Student: How does a binder grip a site where oily side chains lie among charged groups and exposed loop backbone? It has to cover the greasy parts without leaving polar groups buried and unpaired. Here the target is a DUF937 domain-containing protein from Anaerolineae, possibly just one domain of it.

Target sequence: MDLHTVIRQLLPIIQDVIGGALKTSGAGVFGKMREVGSLAGFLRSAPQVFAGSELIKGLVSSLGDLDFSNMDLDDLDTGSVMDEVSNLDDLLSSAGLADEAENVKRFIFGLAENVAAASGSGVFGSGEKVSSDEASYLENLKSTLGL

Starting minibinder: DRDRDERRARLRREVRRYLREARRRSTDPEDRLFFSLALSFDDDELDEFIDHQVAYLRGEGDPEVVRFFRNFFRRLAELDLGGDFLRLFRRFLQ

The predicted pose of the binder on its target:
């Protein structure tokens, strides 16, 4: 299976993970825009953090293909997001990419973590913390990923 | 009333059109994500975004909103869309 095909299978999972972080942040319109905008630094650093991974490089360059226009965050079930995430090992093994599993999992968690960090430190900067729902989401995601 | 509602609906369509063009012109994945999220807003959410932008253009936003829209217009200017976008809002600022 070529890398492009694997990336296309991973992108819907990544979109749902980001969506779960946006939903649990409780942010309004402006806050959600700031949270997604916060990914820029993480995405620029990812090729160095995951040096030697052509899969991660391809994921970074393909994230612009995500289309949130049909996603209803109110209807997003974070339990379903965790079910999708729990299938990553099987997806990657079937593609002959089991050796990339750690990289993919850390990349996915990094995306969610950066969205969450922006919600806690953004507009309020006064020490407001990640919401309890967002903290629980991240904890569940980390556990599901086996990190 | 009815004319206000129709003019607001036109404004939403024009704002979405410029956001789609901004996404199309963007080659940076981070910018494409940014514009994609903005395009996901329903009418009420887009109205909130528009109202904040109008406040920014009037010099009325708080400092963090001002910084956000300064960066937003910088992105649009890099894509050759800044002037067209501002002209769109002048009809509503009177």
């Amino acid at each position: 299976m070529d890398l492009h095909t694997v990336i296309r299978q991973l992108l819907p999972i990544i979109q749902d993970v980001i969506g779960g972080a946006l939903k649990t942040s409780g942010a309004g319109v402006f806050g959600k825009m700031r949270e997604v905008g916060s990914l820029a630094g993480f995405l620029r650093s990812a090729p160095q953090v995951f040096a030697g991974s052509e899969l991660i490089k391809g994921l970074v360059s393909s994230l612009g293909d995500l289309d949130f226009s049909n996603m209803d965050l109110d209807d997003l079930d974070t339990g379903s997001v965790m079910d999708e995430v729990s299938n990553l090992d099987d997806l990657l093994s079937s593609a002959g990419l089991a050796d990339e599993a750690e990289n993919v999992k850390r990349f996915i968690f990094g995306l969610a973590e950066n969205v969450a960090a922006a919600s806690g430190s953004g507009v309020f900067g006064s020490g407001e913390k990640v919401s309890s729902d967002e903290a629980s989401y991240l904890e569940n995601l980390k556990s599901t990923l086996g990190l | 009333d009815r004319d206000r509602d129709e003019r607001r609906a036109r404004l939403r369509r024009e704002v979405r059109r410029y956001l789609r063009e901004a996404r199309r012109r963007s080659t940076d994945p981070e910018d494409r994500l940014f514009f994609s999220l903005a395009l996901s807003f329903d009418d009420d959410e887009l109205d909130e975004f528009i109202d904040h932008q109008v406040a920014y253009l009037r010099g009325e936003g708080d400092p963090e909103v001002v910084r956000f829209f300064r960066n937003f217009f910088r992105r649009l200017a890099e894509l050759d869309l800044g002037g067209d976008f501002l002209r769109l809002f002048r009809r509503f600022l009177q």

Tutor: All the structures and binding effects we discuss come from computation, with none measured at the bench. The binder's second helix lies between the target helix bearing M33 and V36 and the target loop around F68. Its third and fourth helices cover target V29 and F30. Each mutant is compared with the working design, the best one so far.

Student: What does P29I do, near the start of helix 2?

Tutor: Computed binding goes up sharply, and this mutant becomes the working design. Proline only grazes the target, whereas isoleucine rests against target L43 and G64. Binder L33 also gains target A40, and binder S36 and L37 gain target F68, although some hydrogen bonds to the target backbone disappear. Better nonpolar packing probably outweighs that loss.

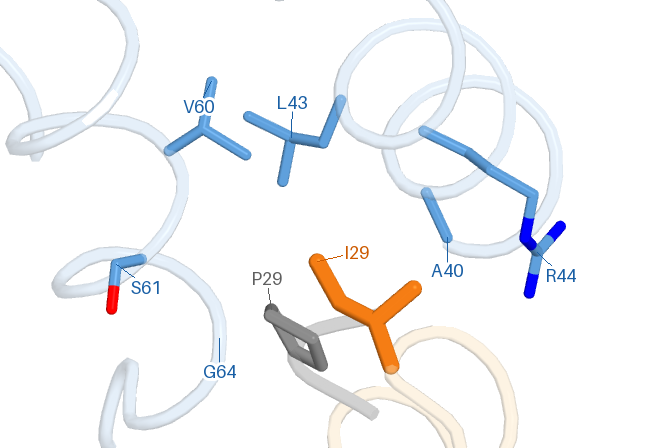
P29I with target A40, L43, R44, V60, S61 and G64, showing the old side chain in gray, the new in orange and target residues in blue. Only one of the repeated predictions is pictured each time, with dashes for its possible hydrogen bonds; only those that persist from model to model count as bonds in the text.

Student: And E48R, in helix 3?

Tutor: It comes out far behind in the prediction. Glutamate lies against target V29, which arginine hardly reaches, and binder L33 loses target A40 and F68. A long, positively charged side chain seems a poor partner for that valine.

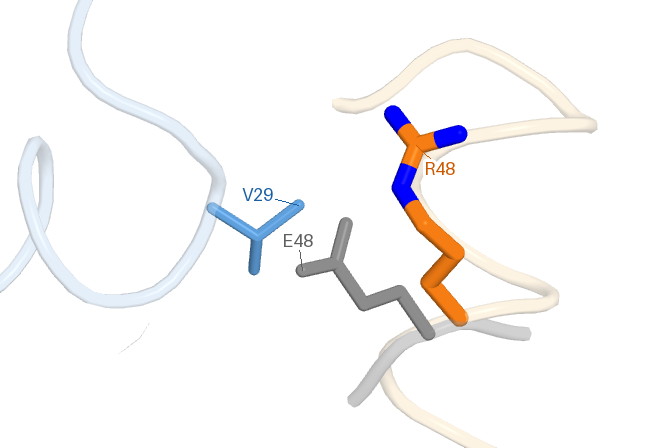
E48R beside target V29.

Student: What about L37M with A38G, both in helix 2?

Tutor: The pair is inferior by the score. Methionine keeps leucine's contacts with target K32, M33 and V36 but loses target F68. Binder position 38 only brushes target M33 either way. Glycine may loosen the helix, but the two effects can't be separated.

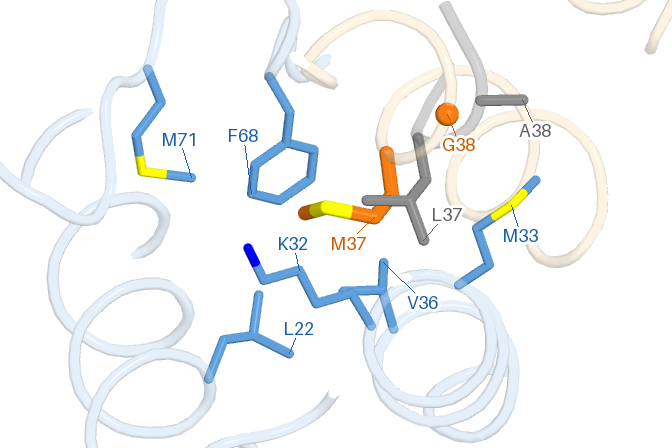
L37M and A38G with target L22, K32, M33, V36, F68 and M71.

Student: How does V65E fare in helix 4?

Tutor: It is predicted to destabilize the complex greatly. Valine sits against target F124, while glutamate finds no lasting partner. The likely cost is trading a greasy contact with an aromatic ring for a charge that prefers water.

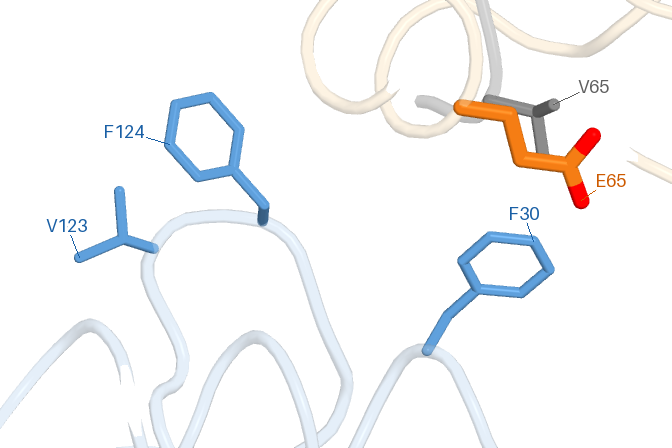
V65E with target F30, V123 and F124.

Student: Suppose L37M comes with R67E, in helix 4?

Tutor: Computed binding goes down. Methionine now keeps all of leucine's partners, and binder position 67 has no stable target contact before or after. Nearby, binder L33 exchanges target A40 and F68 for V36, suggesting a shift in how helix 2 sits.

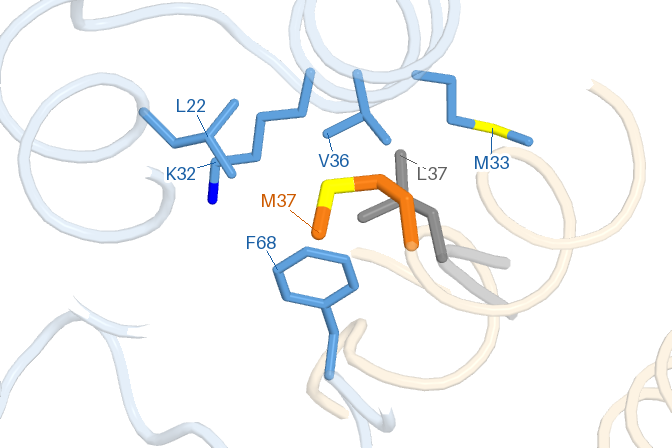
L37M with target L22, K32, M33, V36 and F68.

Student: What happens when binder L33 itself changes, in L33V?

Tutor: That mutant is far inferior by the score. Leucine reaches target A40 and F68, but the shorter valine only skims its surroundings. Binder S36 and L37 also stop packing against target F68. This position appears to need more reach than valine offers.

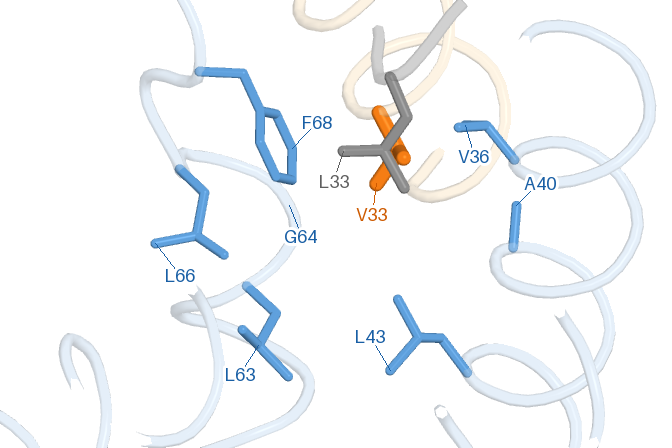
L33V with target V36, A40, L43, L63, G64, L66 and F68.

Student: And L37M paired with E78R, in helix 4?

Tutor: It comes out behind in the prediction. Binder position 78 has no consistent target partner in either form. Methionine retains leucine's contacts, yet binder L33 again loses target A40 and F68. That loss recurs in all three L37M mutants, which casts suspicion on methionine, though none tests it alone.

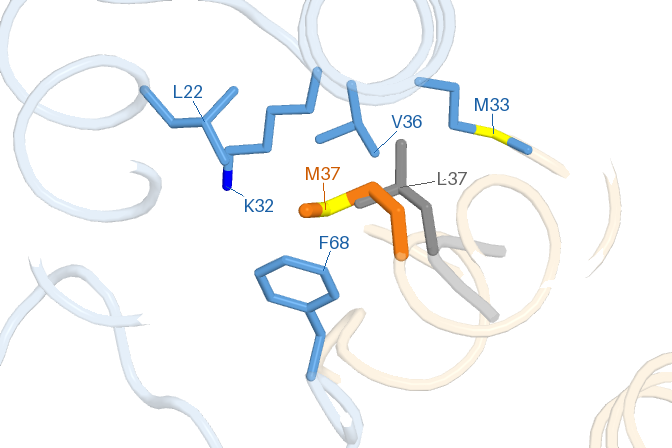
L37M among target L22, K32, M33, V36 and F68.

Student: What of E45Y in helix 3 with F69W in helix 4?

Tutor: Computed binding drops steeply. Tyrosine still touches target V29 and K32 but cannot form glutamate's salt bridge to that lysine. Tryptophan meets target F30 as phenylalanine does, adding bulk without a new partner. Either mutation could be responsible.

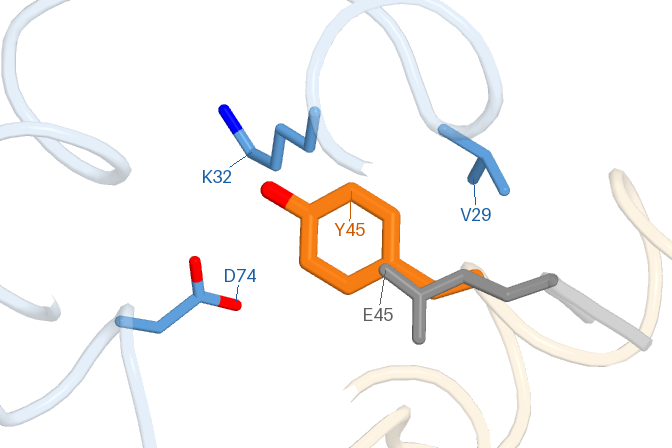
E45Y with target V29, K32 and D74.

Student: How about R32E in helix 2 together with E45T?

Tutor: This mutant falls far behind in the prediction. No reliable bound arrangement emerges, so its contacts are unknown. In the working design, binder R32 pairs with target D65 and binder E45 with target K32. Removing both salt bridges, and perhaps setting one acid against another, is a plausible cause.

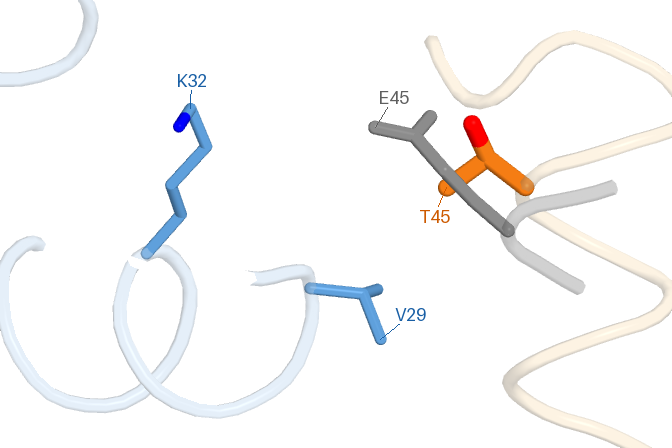
E45T with target V29 and K32.

Student: What do L33Y and E48V do together?

Tutor: They are predicted to stabilize the complex, and both join P29I in the working design. Tyrosine keeps target A40 and F68 and adds target V36, L39, L43, L63 and L66. It also hydrogen-bonds to the backbone of target L63: a ring tipped with a hydroxyl suits an oily pocket with a polar edge. Valine preserves the contact with target V29. The contacts point toward tyrosine, but the gain belongs to the pair.

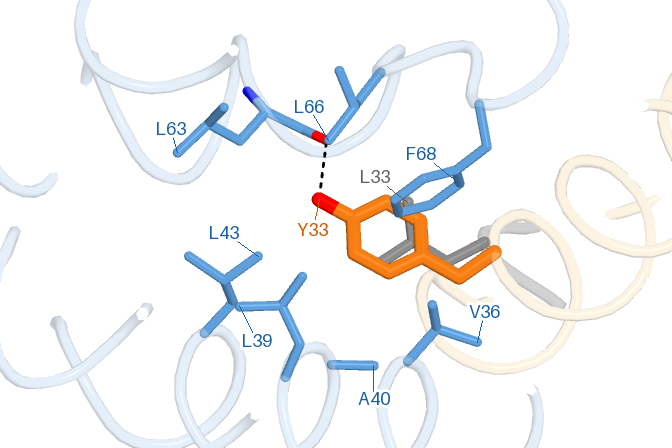
L33Y with target V36, L39, A40, L43, L63, L66 and F68.

Student: And L39N with S40L, at the end of helix 2?

Tutor: Computed binding goes down a long way. Binder position 39 scarcely meets target S69 in either form. At position 40, serine lies against target S69, whereas leucine contacts target M71 and L73 instead. New hydrophobic contacts thus guarantee nothing. Leucine may fit the loop poorly, or asparagine may weaken the helix.

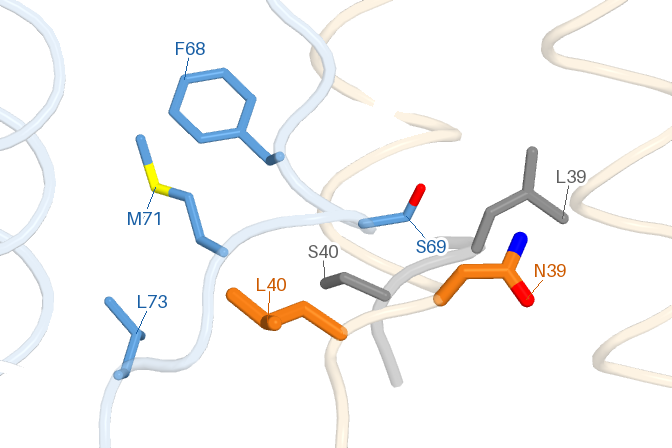
S40L and L39N with target F68, S69, M71 and L73.

Student: What does E30M do, early in that helix?

Tutor: It is predicted to destabilize the complex strongly. Both side chains touch target A40, but glutamate forms a salt bridge with target R44, while methionine merely leans on it. Losing the charge pair probably hurts, although distant contacts with target V123 also vanish.

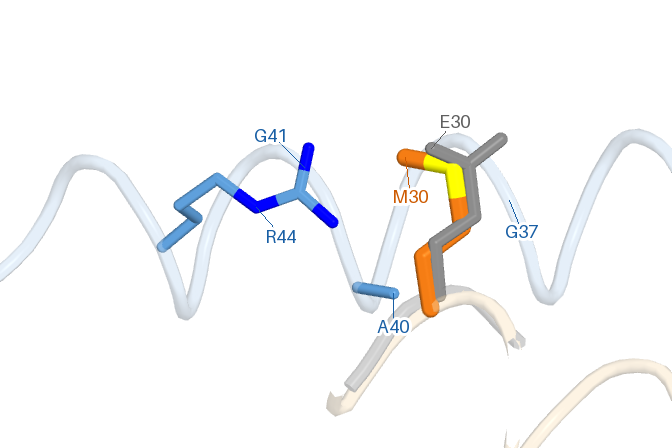
E30M with target G37, A40, G41 and R44.

Student: What about F34I in helix 2 with V65M?

Tutor: The score is essentially level, so the working design stays. Isoleucine keeps target M33 and adds G37, while methionine keeps target F124 and swaps V123 for F30. Gains along the target loop at D67 and S69 may offset lost salt bridges to target R44.

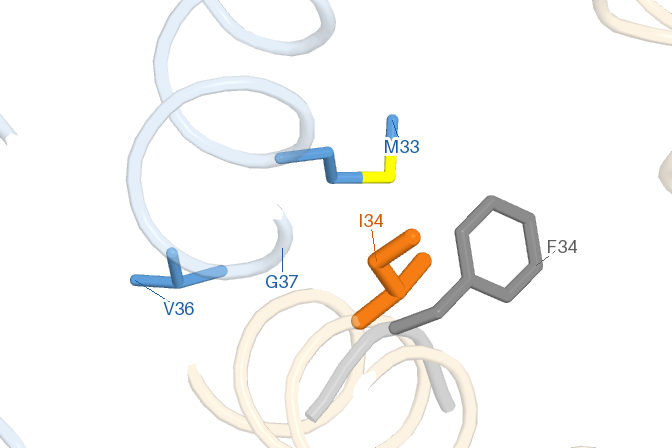
F34I with target M33, V36 and G37.

Student: And D62P with E64D, where a loop enters helix 4?

Tutor: Computed binding is about unchanged, and neither mutation is kept. Proline gives up aspartate's contact with target V123. The shorter acid at position 64 loses a hydrogen bond to that valine's backbone but still touches target F124. Those V123 contacts appear dispensable here.

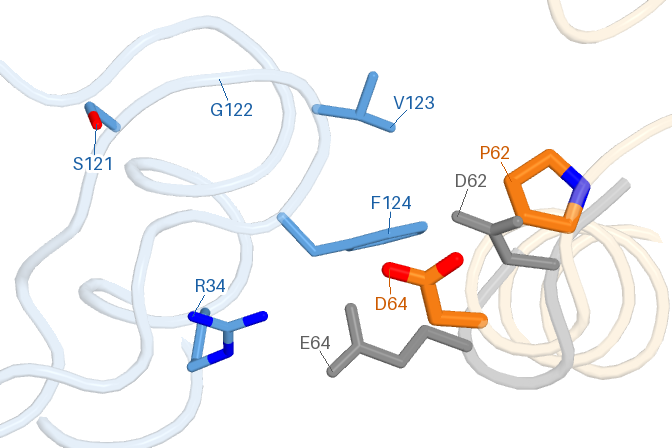
E64D and D62P with target R34, S121, G122, V123 and F124.

Student: How does E30K with E45P turn out?

Tutor: It is markedly inferior by the score, with no dependable placement on the target. Lysine could repel target R44, which glutamate attracts. Proline replaces a residue touching target V29 and may distort helix 3. Both explanations are inferences from chemistry.

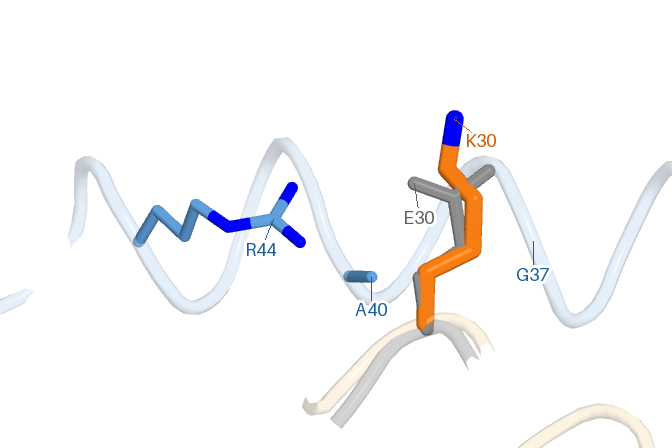
E30K with target G37, A40 and R44.

Student: What about F34V with H52G, in helix 3?

Tutor: This mutant comes out ahead in the prediction and becomes the working design. Valine in helix 2 keeps phenylalanine's contact with target M33, while glycine largely gives up histidine's contact with target F30. Binder S36 gains packing against target D67 and S69, plus a backbone-to-backbone hydrogen bond with the latter. Other contacts go, including binder D28's salt bridge to target R44. Smaller side chains may let the binder settle toward the loop, but the contacts don't fully explain the gain, and neither mutation is isolated.

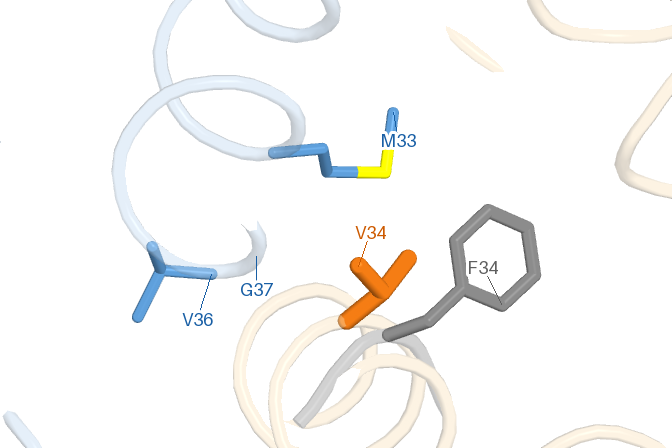
F34V with target M33, V36 and G37.

Student: Which design is best overall?

Tutor: The one carrying P29I, L33Y, F34V, E48V and H52G. Its computed binding is far above the start's, and its interface is predicted with confidence.

Final sequence: DRDRDERRARLRREVRRYLREARRRSTDIEDRYVFSLALSFDDDELDVFIDGQVAYLRGEGDPEVVRFFRNFFRRLAELDLGGDFLRLFRRFLQ

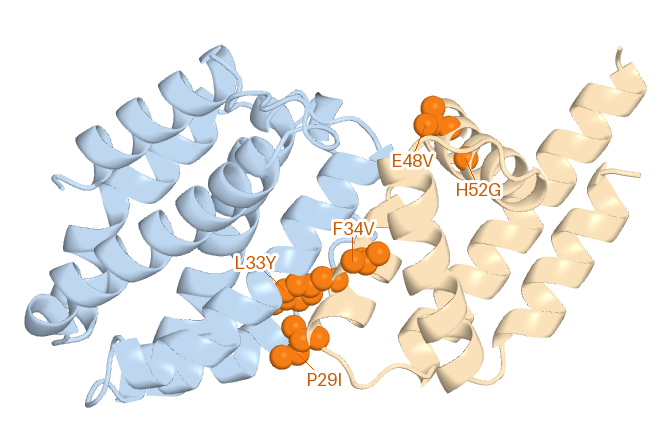
The final complex, with the target pale blue, the binder pale orange and side chains that differ from the start as orange spheres.

Student: So what does this target want from a binder?

Tutor: The predictions favor a well-fitted hydrophobic face on binder helix 2: isoleucine at 29, tyrosine at 33 reaching the backbone of target L63, and leucine at 37 spanning target M33 and F68. Valine suffices at 34 alongside glycine at 52, and small serines at 36 and 40 line the target loop. In the best model, binder F41, E45 and V48 cover target V29, while binder V65, F68 and F69 cover target F30.

At the edges, the predictions favor keeping binder E30, even though its salt bridge is absent from the final model, and more tentatively binder R32 and E45. They disfavor valine at 33, arginine at 48 and glutamate at 65. Methionine at 37 and leucine at 40 also look unpromising, though that evidence comes only from paired mutations.